The target is a YdhG-like domain-containing protein: MQKTDRSPDDYISSLDEERKKDMAMLDTLIMKHAPAETERVMWEGVFWGGSEQSIIGYGEMSYQRSDRQTVNWFLLGLASQKNYITVFVNVVEDKKYLTETYKDRLGKAKTGKSSISFKSPDDINMSVLEELIAHVFRLNAEQD

The starting binder is a nanobody: EVQLVESGGGLVQAGGSLRLSCVASGITLDGRRMAWYRQPPGNERDWVATIFLGITIYADSVKGRFTVSRDNAKNTLYLQMNSLEPEDTATYYCWDSGSKIWGQGTLVTVSS

Co-folded model of the target and the binder:
């Protein structure tokens, strides 16, 4: 996965009509809470051992792997996948993935350590998702 | 070269209305992600509203009072401001996501 020169606006505009509207709404919601200088860039390539992915990355973070390699990554991510939308949340607070803190309040979504996947925004609690997004940028502002 | 020019600011009494315009050149506005920001005197620039692909979203402080729209034939973005309050006093800026270009701003002063 690496940053590309593809425009996130063009990526969203290329999607099928229903998905396009959902992605535009989620993108706009994320950027509502992002500081003005927040990087918004496409990340594209092979993700987790075989699937090509296109992800809108918001902000930047880095972490050290168990083999001591430093990985650069996005703070938040948004992707349109075949059957679902995924919001990536690469934030830990008090030794807990932030997604775990919110999982029981998000509605009909599949949560991983750093991911929230759902078929439609109508399946999840959008107010809670917005609260989580605001929480991410608040924590990031305190660390930067 | 992309240019954004705001107009329609001025002095208005509380409870009044204004419509701001942002005329674009060098780009076609249709479908583009555009936003309005405002900078109150002595404060940081605050987000007001965004329009993208027909989706509109507003800051909580202006929701229900302000409406963003665009006229593709005139290549112009609008901000309709109703029920204005003194705390709405600011310089208002138009912004284009794709070019990252700001307008020069238009001053809105709301008197009590």
């Amino acid at each position: 996965m690496q940053k590309t020169d593809r425009s996130p606006d063009d990526y969203i505009s290329s999607l099928d009509e229903e998905r396009k509207k959902d992605m535009a709404m989620l993108d706009t919601l994320i950027m509502k809470h992002a500081p003005a200088e927040t990087e918004r860039v496409m990340w594209e390539g092979v993700f987790w051992g075989g699937s090509e992915q296109s992800i809108i990355g918001y902000g930047e973070m880095s972490y050290q792997r168990s083999d001591r390699q430093t990985v650069n990554w996005f703070l938040l991510g948004l992707a349109s996948q075949k059957n679902y939308i995924t919001v990536f949340v690469n934030v830990v607070e008090d030794k807990k993935y932030l997604t775990e803190t919110y999982k029981d309040r998000l509605g009909k979504a599949k949560t991983g350590k750093s991911s929230i996947s759902f078929k439609s925004p109508d399946d999840i609690n959008m107010s809670v998702l917005e609260e989580l997004i605001a929480h991410v940028f608040r924590l990031n502002a305190e660390q930067d | 070269e992309v240019q954004l020019v705001e107009s329609g600011g001025g002095l208005v009494q509380a409870g009044g209305s204004l419509r701001l315009s942002c005329v674009a050149s060098g780009i076609t506005l249709d479908g583009r992600r555009m936003a309005w920001y405002r900078q109150p005197p002595g404060n940081e620039r605050d987000w007001v509203a965004t329009i993208f692909l027909g989706i509109t979203i507003y800051a909580d402080s202006v929701k229900g009072r302000f409406t963003v729209s665009r006229d593709n034939a005139k290549n112009t973005l609008y901000l309709q401001m109703n029920s204005l309050e003194p705390e709405d006093t600011a310089t208002y800026y138009c912004w284009d996501s794709g070019s990252k270009i700001w307008g020069q701003g238009t001053l809105v002063t709301v008197s009590s």

The site is mostly helical, taking in target D9, I12 and S13 and a stretch from K20 to K32, then a loop around A36 and E37 and the strand residue R40. Numbering runs sequentially along each chain and follows no antibody scheme. All structures and outcomes here are computed rather than measured, so real binding may differ.

Q: Consider S97I, in CDR3 of a starting binder that cannot be placed reliably on the target. Does it raise, lower, or preserve predicted binding?

A: It raises it greatly, and this candidate becomes the parent, the design that further replacements build on. I97 rests against target R40. A larger, nonpolar side chain probably offers a packing surface that serine lacks.

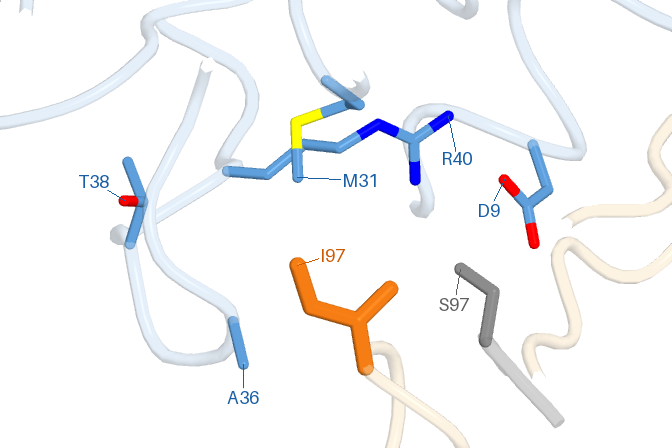
S97I near target M31, A36 and R40, with the old side chain gray, the new one orange and target residues blue. The close-ups each come from a single predicted structure, whose polar contacts are dashed; the discussion ignores those that don't recur across predictions.

Q: In CDR1, binder R33 forms a salt bridge with target D27, hydrogen-bonds to D9 and T28, touches M31 and lies near R40. In CDR2, I57 meets target T28 and K32. Do R33Q and I57L together make the association less stable?

A: No, the modelled association becomes far more stable, and both replacements are kept. Q33 retains the backbone hydrogen bond to D9 and hydrogen-bonds to D27, while L57 has the same partners as before. Binder T50 and F52 now reach target T28, though W95 loses a hydrogen bond to the target's A36 backbone. Removing a positive charge beside R40 may outweigh the lost salt bridge, but neither replacement is tested alone.

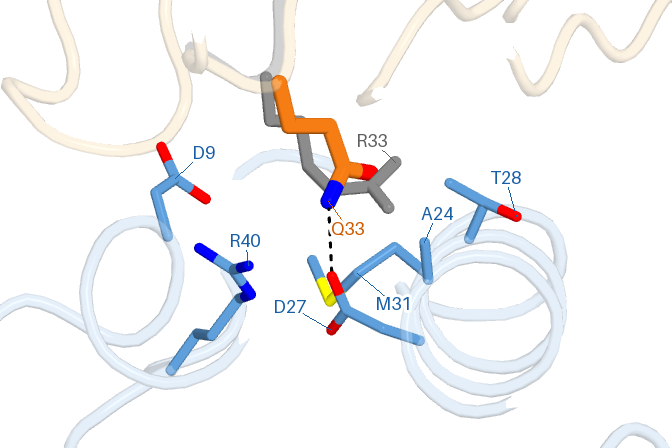
R33Q with target D9, D27, T28 and R40.

Q: Binder G31, in CDR1, only grazes target D9 and S13. Would you expect G31N to loosen the binder's hold?

A: No, the predicted hold is about unchanged, and the parent stays. N31 skims the same residues, apparently too far toward the edge for its amide to contribute.

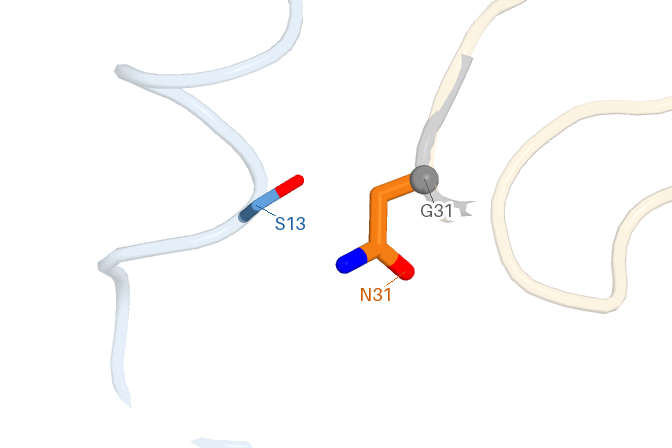
G31N beside target S13.

Q: Binder I97 now lies against target M31. Does the I97Y candidate bind less or more avidly than the parent?

A: More avidly, by prediction, so it becomes the parent. Y97 still meets M31, and binder W95 regains its hydrogen bond to the backbone of target A36. Aromatic rings pair well with methionine, and this one may also help seat CDR3.

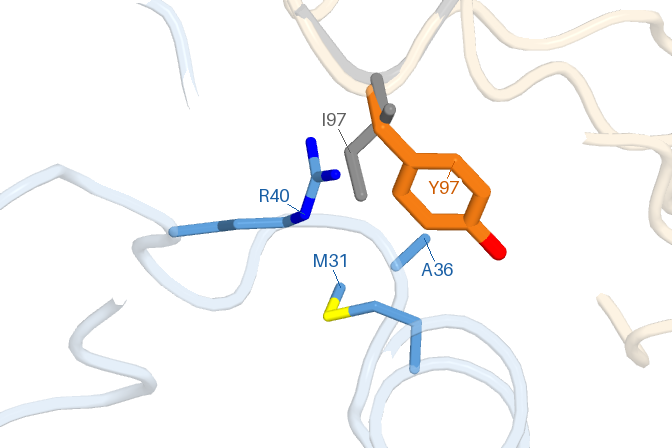
I97Y with target M31, A36 and R40.

Q: Consider I55V, in CDR2, where the isoleucine contacts target A24, M25 and T28. Does it raise, lower, or preserve binding?

A: It roughly preserves predicted binding, and the parent keeps I55. Valine reaches the same residues, suggesting that a slightly smaller branched, nonpolar side chain covers this part of the helix adequately.

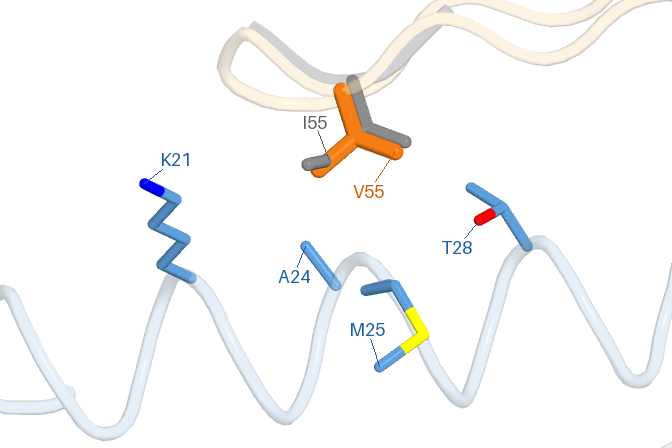
I55V with target A24, M25 and T28.

Q: Binder F52, in CDR2, sits among target D9, I12, A24 and T28, while Y97 meets target M31. Do F52M and Y97W make the association less stable?

A: Yes, the computed association is much less stable, and neither is kept. M52 misses T28, while W97 touches both M31 and A36. Binder Q33 picks up target M31, but L53 leaves target I12 and W95 loses its bond to A36. A flexible chain may fill the space at 52 poorly, or tryptophan may crowd CDR3; the two effects cannot be separated.

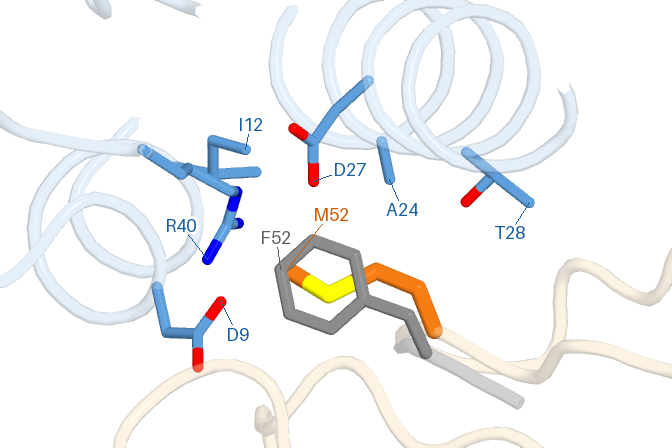
F52M among target D9, I12, A24 and T28.

Q: Binder F52 and I55 share target A24 and T28, with F52 also reaching D9 and I12, and I55 reaching M25. Would you expect F52S with I55T to loosen the hold?

A: Yes, the predicted hold loosens sharply, and the parent stands. S52 only brushes A24 and T28, and T55 keeps M25 and T28 but not A24. Binder L53 also loses A24, although Q33 gains target M31. Together, these smaller polar side chains probably leave the nonpolar patch around I12 and A24 poorly covered.

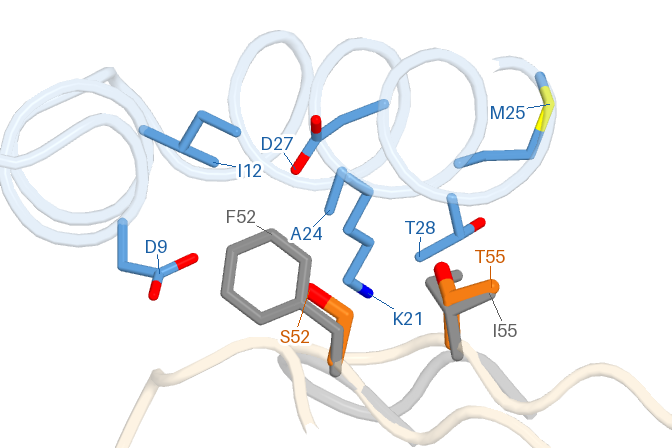
F52S and I55T with target I12, A24, M25 and T28.

Q: Binder L53, in CDR2, nestles against target I12, K20 and A24. Does the L53Y candidate bind less or more avidly than the parent?

A: Far less avidly in the prediction, so L53 stays. Y53 keeps K20 and A24 but loses I12. Binder F52 gains target D27, while W95 loses its hydrogen bond to target A36. The ring seems unable to tuck in where leucine fits.

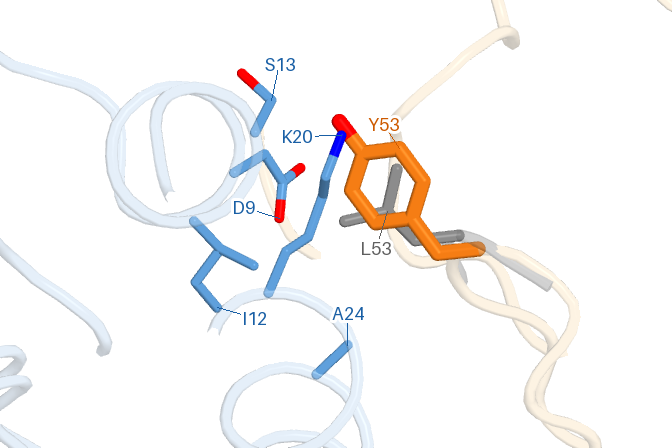
L53Y with target I12, K20 and A24.

Q: Consider R32G, in CDR1, where the arginine makes only glancing contact with target D9. Does it raise, lower, or preserve binding?

A: It lowers predicted binding greatly and is dropped. G32 is just as marginal against D9, and binder I55 loses target T28. These contacts hardly explain so large an effect. Glycine may make CDR1 too flexible, or the arginine's charge may help at a distance.

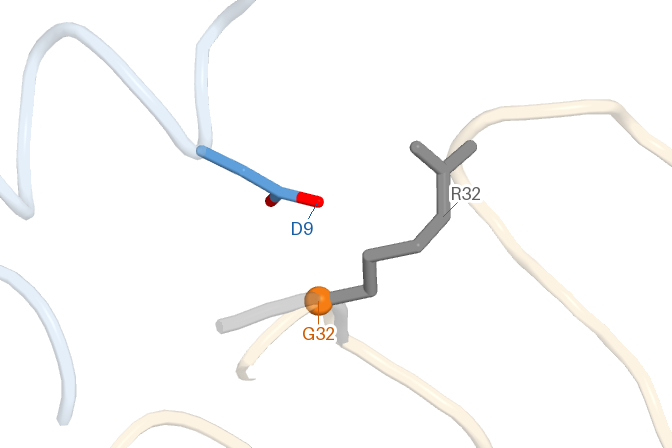
R32G near target D9.

Q: With binder L53 against target I12, K20 and A24, and Y97 against target M31, does combining L53Y and Y97F make the association less stable?

A: Yes, it is modelled as far less stable, and the parent remains. F97 keeps M31. Y53 touches K20 and now contacts and hydrogen-bonds to target S13, but leaves I12 and A24. Given how L53Y fares alone, it is the likelier cause.

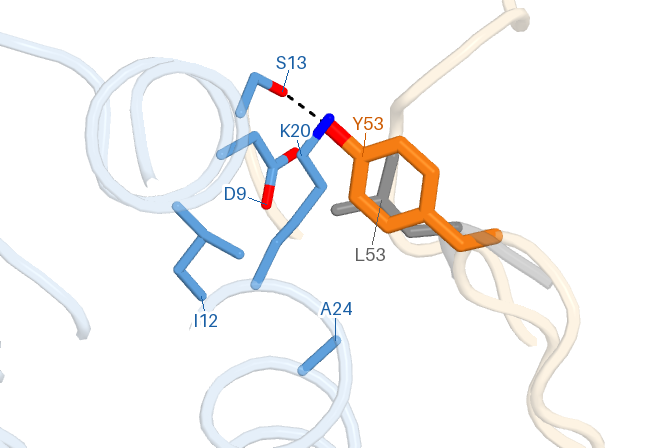
L53Y with target I12, S13, K20 and A24.

Q: Binder F52 spans target D9, I12, A24 and T28, and Y97 covers target M31. Would you expect F52L with Y97D to loosen the hold?

A: Yes, the predicted hold is far looser, and both are discarded. The binder no longer has a dependable placement, so there are no new contacts to read. Losing the ring at 52 and putting a charge beside nonpolar M31 could each contribute.

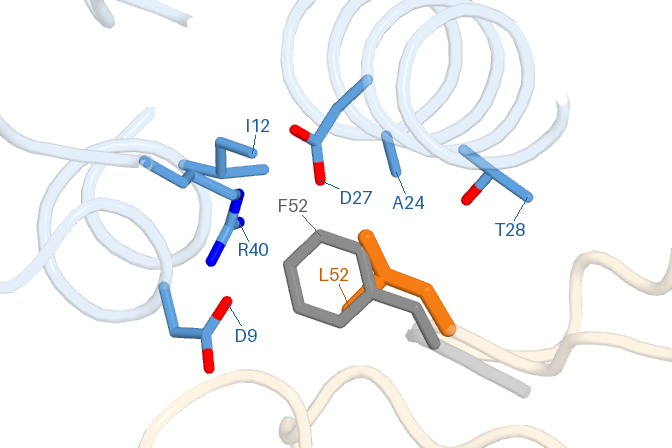
F52L with target D9, I12, A24 and T28.

Q: Y97F alone removes the hydroxyl from the binder ring that lies on target M31. Does this candidate bind less or more avidly than the parent?

A: About equally avidly, as computed, and the parent keeps Y97. F97 also lies on M31, so the ring appears to matter more than the hydroxyl. This further implicates L53Y in the earlier pairing.

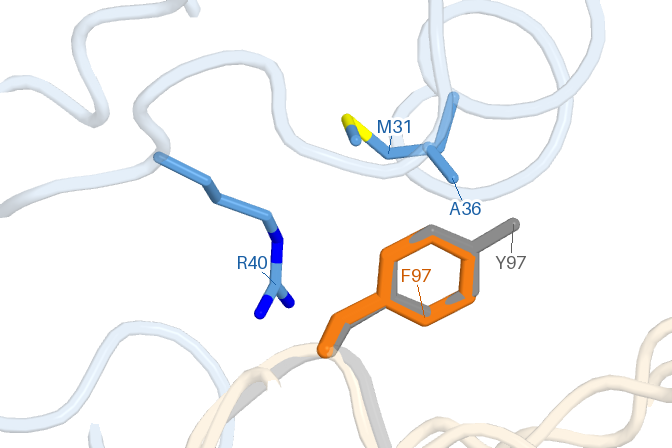
Y97F with target M31, A36 and R40.

Q: Consider L53E, which replaces the leucine touching target I12, K20 and A24 with an acid. Does it raise, lower, or preserve binding?

A: It lowers predicted binding steeply, and the parent is unchanged. E53 forms a salt bridge with K20 and a hydrogen bond to target S13, but the binder shifts. Its F52 trades T28 for S13, I55 trades A24 for K20, W47 gains T28 and Y37 loses A36. Exposed polar bonds probably cannot repay the loss of leucine's fit against I12 and A24.

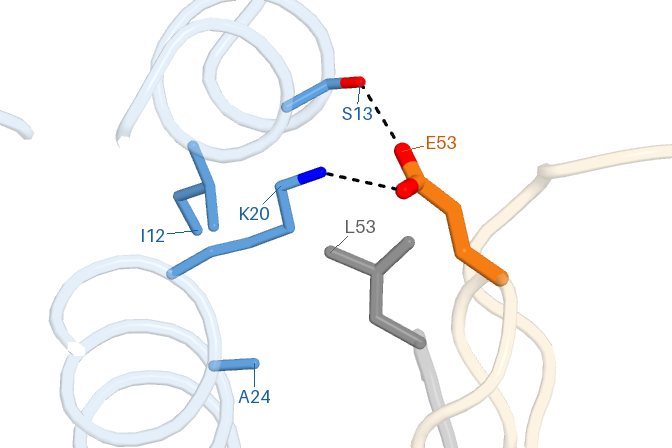
L53E with target I12, S13, K20 and A24.

Q: Binder F52 contacts target D9, I12, A24 and T28, and I55 contacts target A24, M25 and T28. Do F52P and I55Y make the association less stable?

A: Yes, much less stable by prediction, and neither is carried forward. No reliable bound arrangement emerges, so contacts offer no explanation. Proline removes the aromatic ring and may distort CDR2, while tyrosine may be too bulky at 55.

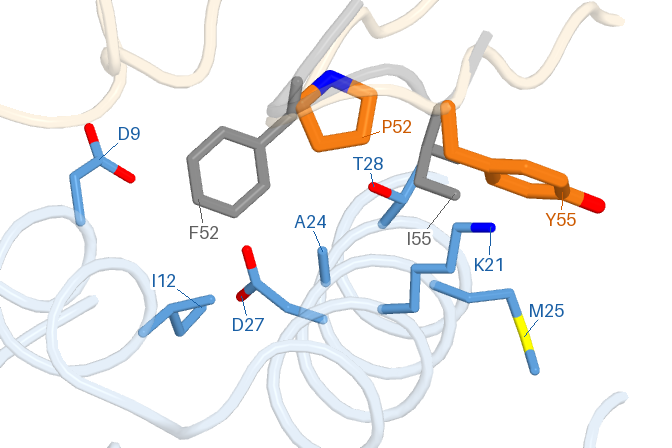
F52P and I55Y with target I12, A24, M25 and T28.

Q: Binder I55 lies along target A24, M25 and T28, and L57 along target T28 and K32. Would you expect I55V with L57Y to loosen the hold?

A: Yes, the modelled hold loosens, so the parent stays. V55 keeps the same partners, while Y57 retains T28 and exchanges K32 for target L29. Because I55V alone changes little, L57Y is the probable cause, perhaps because leucine fits better along the hydrocarbon stem of K32.

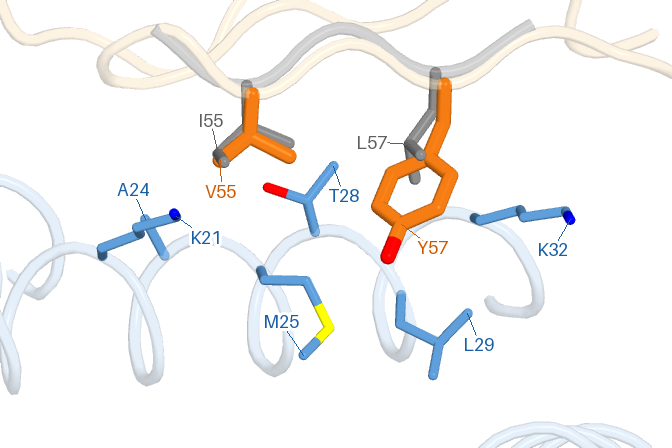
I55V and L57Y with target A24, M25, T28, L29 and K32.

Q: Binder L57 meets target T28 and K32, and Y97 meets target M31. Does a candidate with L57M and Y97K bind less or more avidly than the parent?

A: It is predicted to bind far less avidly and is set aside. M57 adds target L29. K97 keeps M31, reaches target R40 and hydrogen-bonds to the backbones of A36 and T38, and binder Q33 gains M31. However, binder F52 loses T28, and W95 loses both its bond to A36 and its contact with target E37. Lysine may displace W95 and repel R40, although L57M could share responsibility.

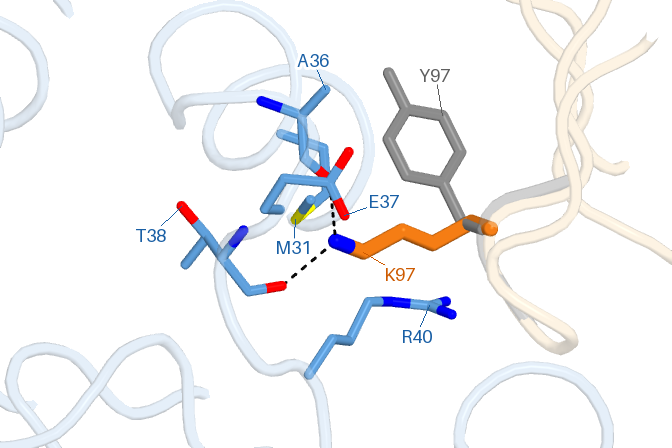
Y97K with target M31, A36, E37, T38 and R40.

The best design overall carries R33Q, I57L and Y97, reached through S97I and then I97Y. It has a confidently modelled interface and is predicted to bind far better than the start.

Its sequence is: EVQLVESGGGLVQAGGSLRLSCVASGITLDGRQMAWYRQPPGNERDWVATIFLGITLYADSVKGRFTVSRDNAKNTLYLQMNSLEPEDTATYYCWDYGSKIWGQGTLVTVSS

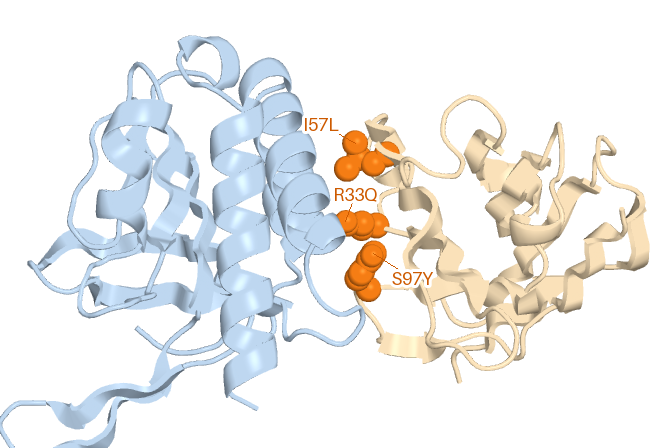
The final complex, with the target pale blue, the binder pale orange and side chains that differ from the start as orange spheres.

Against this target, the predictions favor a nonpolar CDR2 laid across the helical surface. Binder F52 and L53 cover the patch around target I12 and A24, isoleucine or valine at 55 meets A24, M25 and T28, and L57 spans T28 and K32, supported by binder T50 and W47. Neutral Q33, favored together with L57, hydrogen-bonds to target D9 and D27 without bringing a positive charge near R40. At binder position 97, tyrosine or phenylalanine suits target M31. Nearby, binder W95 and the framework residues Y37 and W102 hold the target loop, with hydrogen bonds from W95 to the A36 backbone and from W102 to E37.

The predictions disfavor glycine at binder position 32, tyrosine or glutamate at 53, and probably tyrosine at 57. Every candidate that replaces F52 or puts a charge at 97 also fares much worse, though each carries a second replacement. New salt bridges and hydrogen bonds appear to be a poor trade here when they cost the existing nonpolar fit.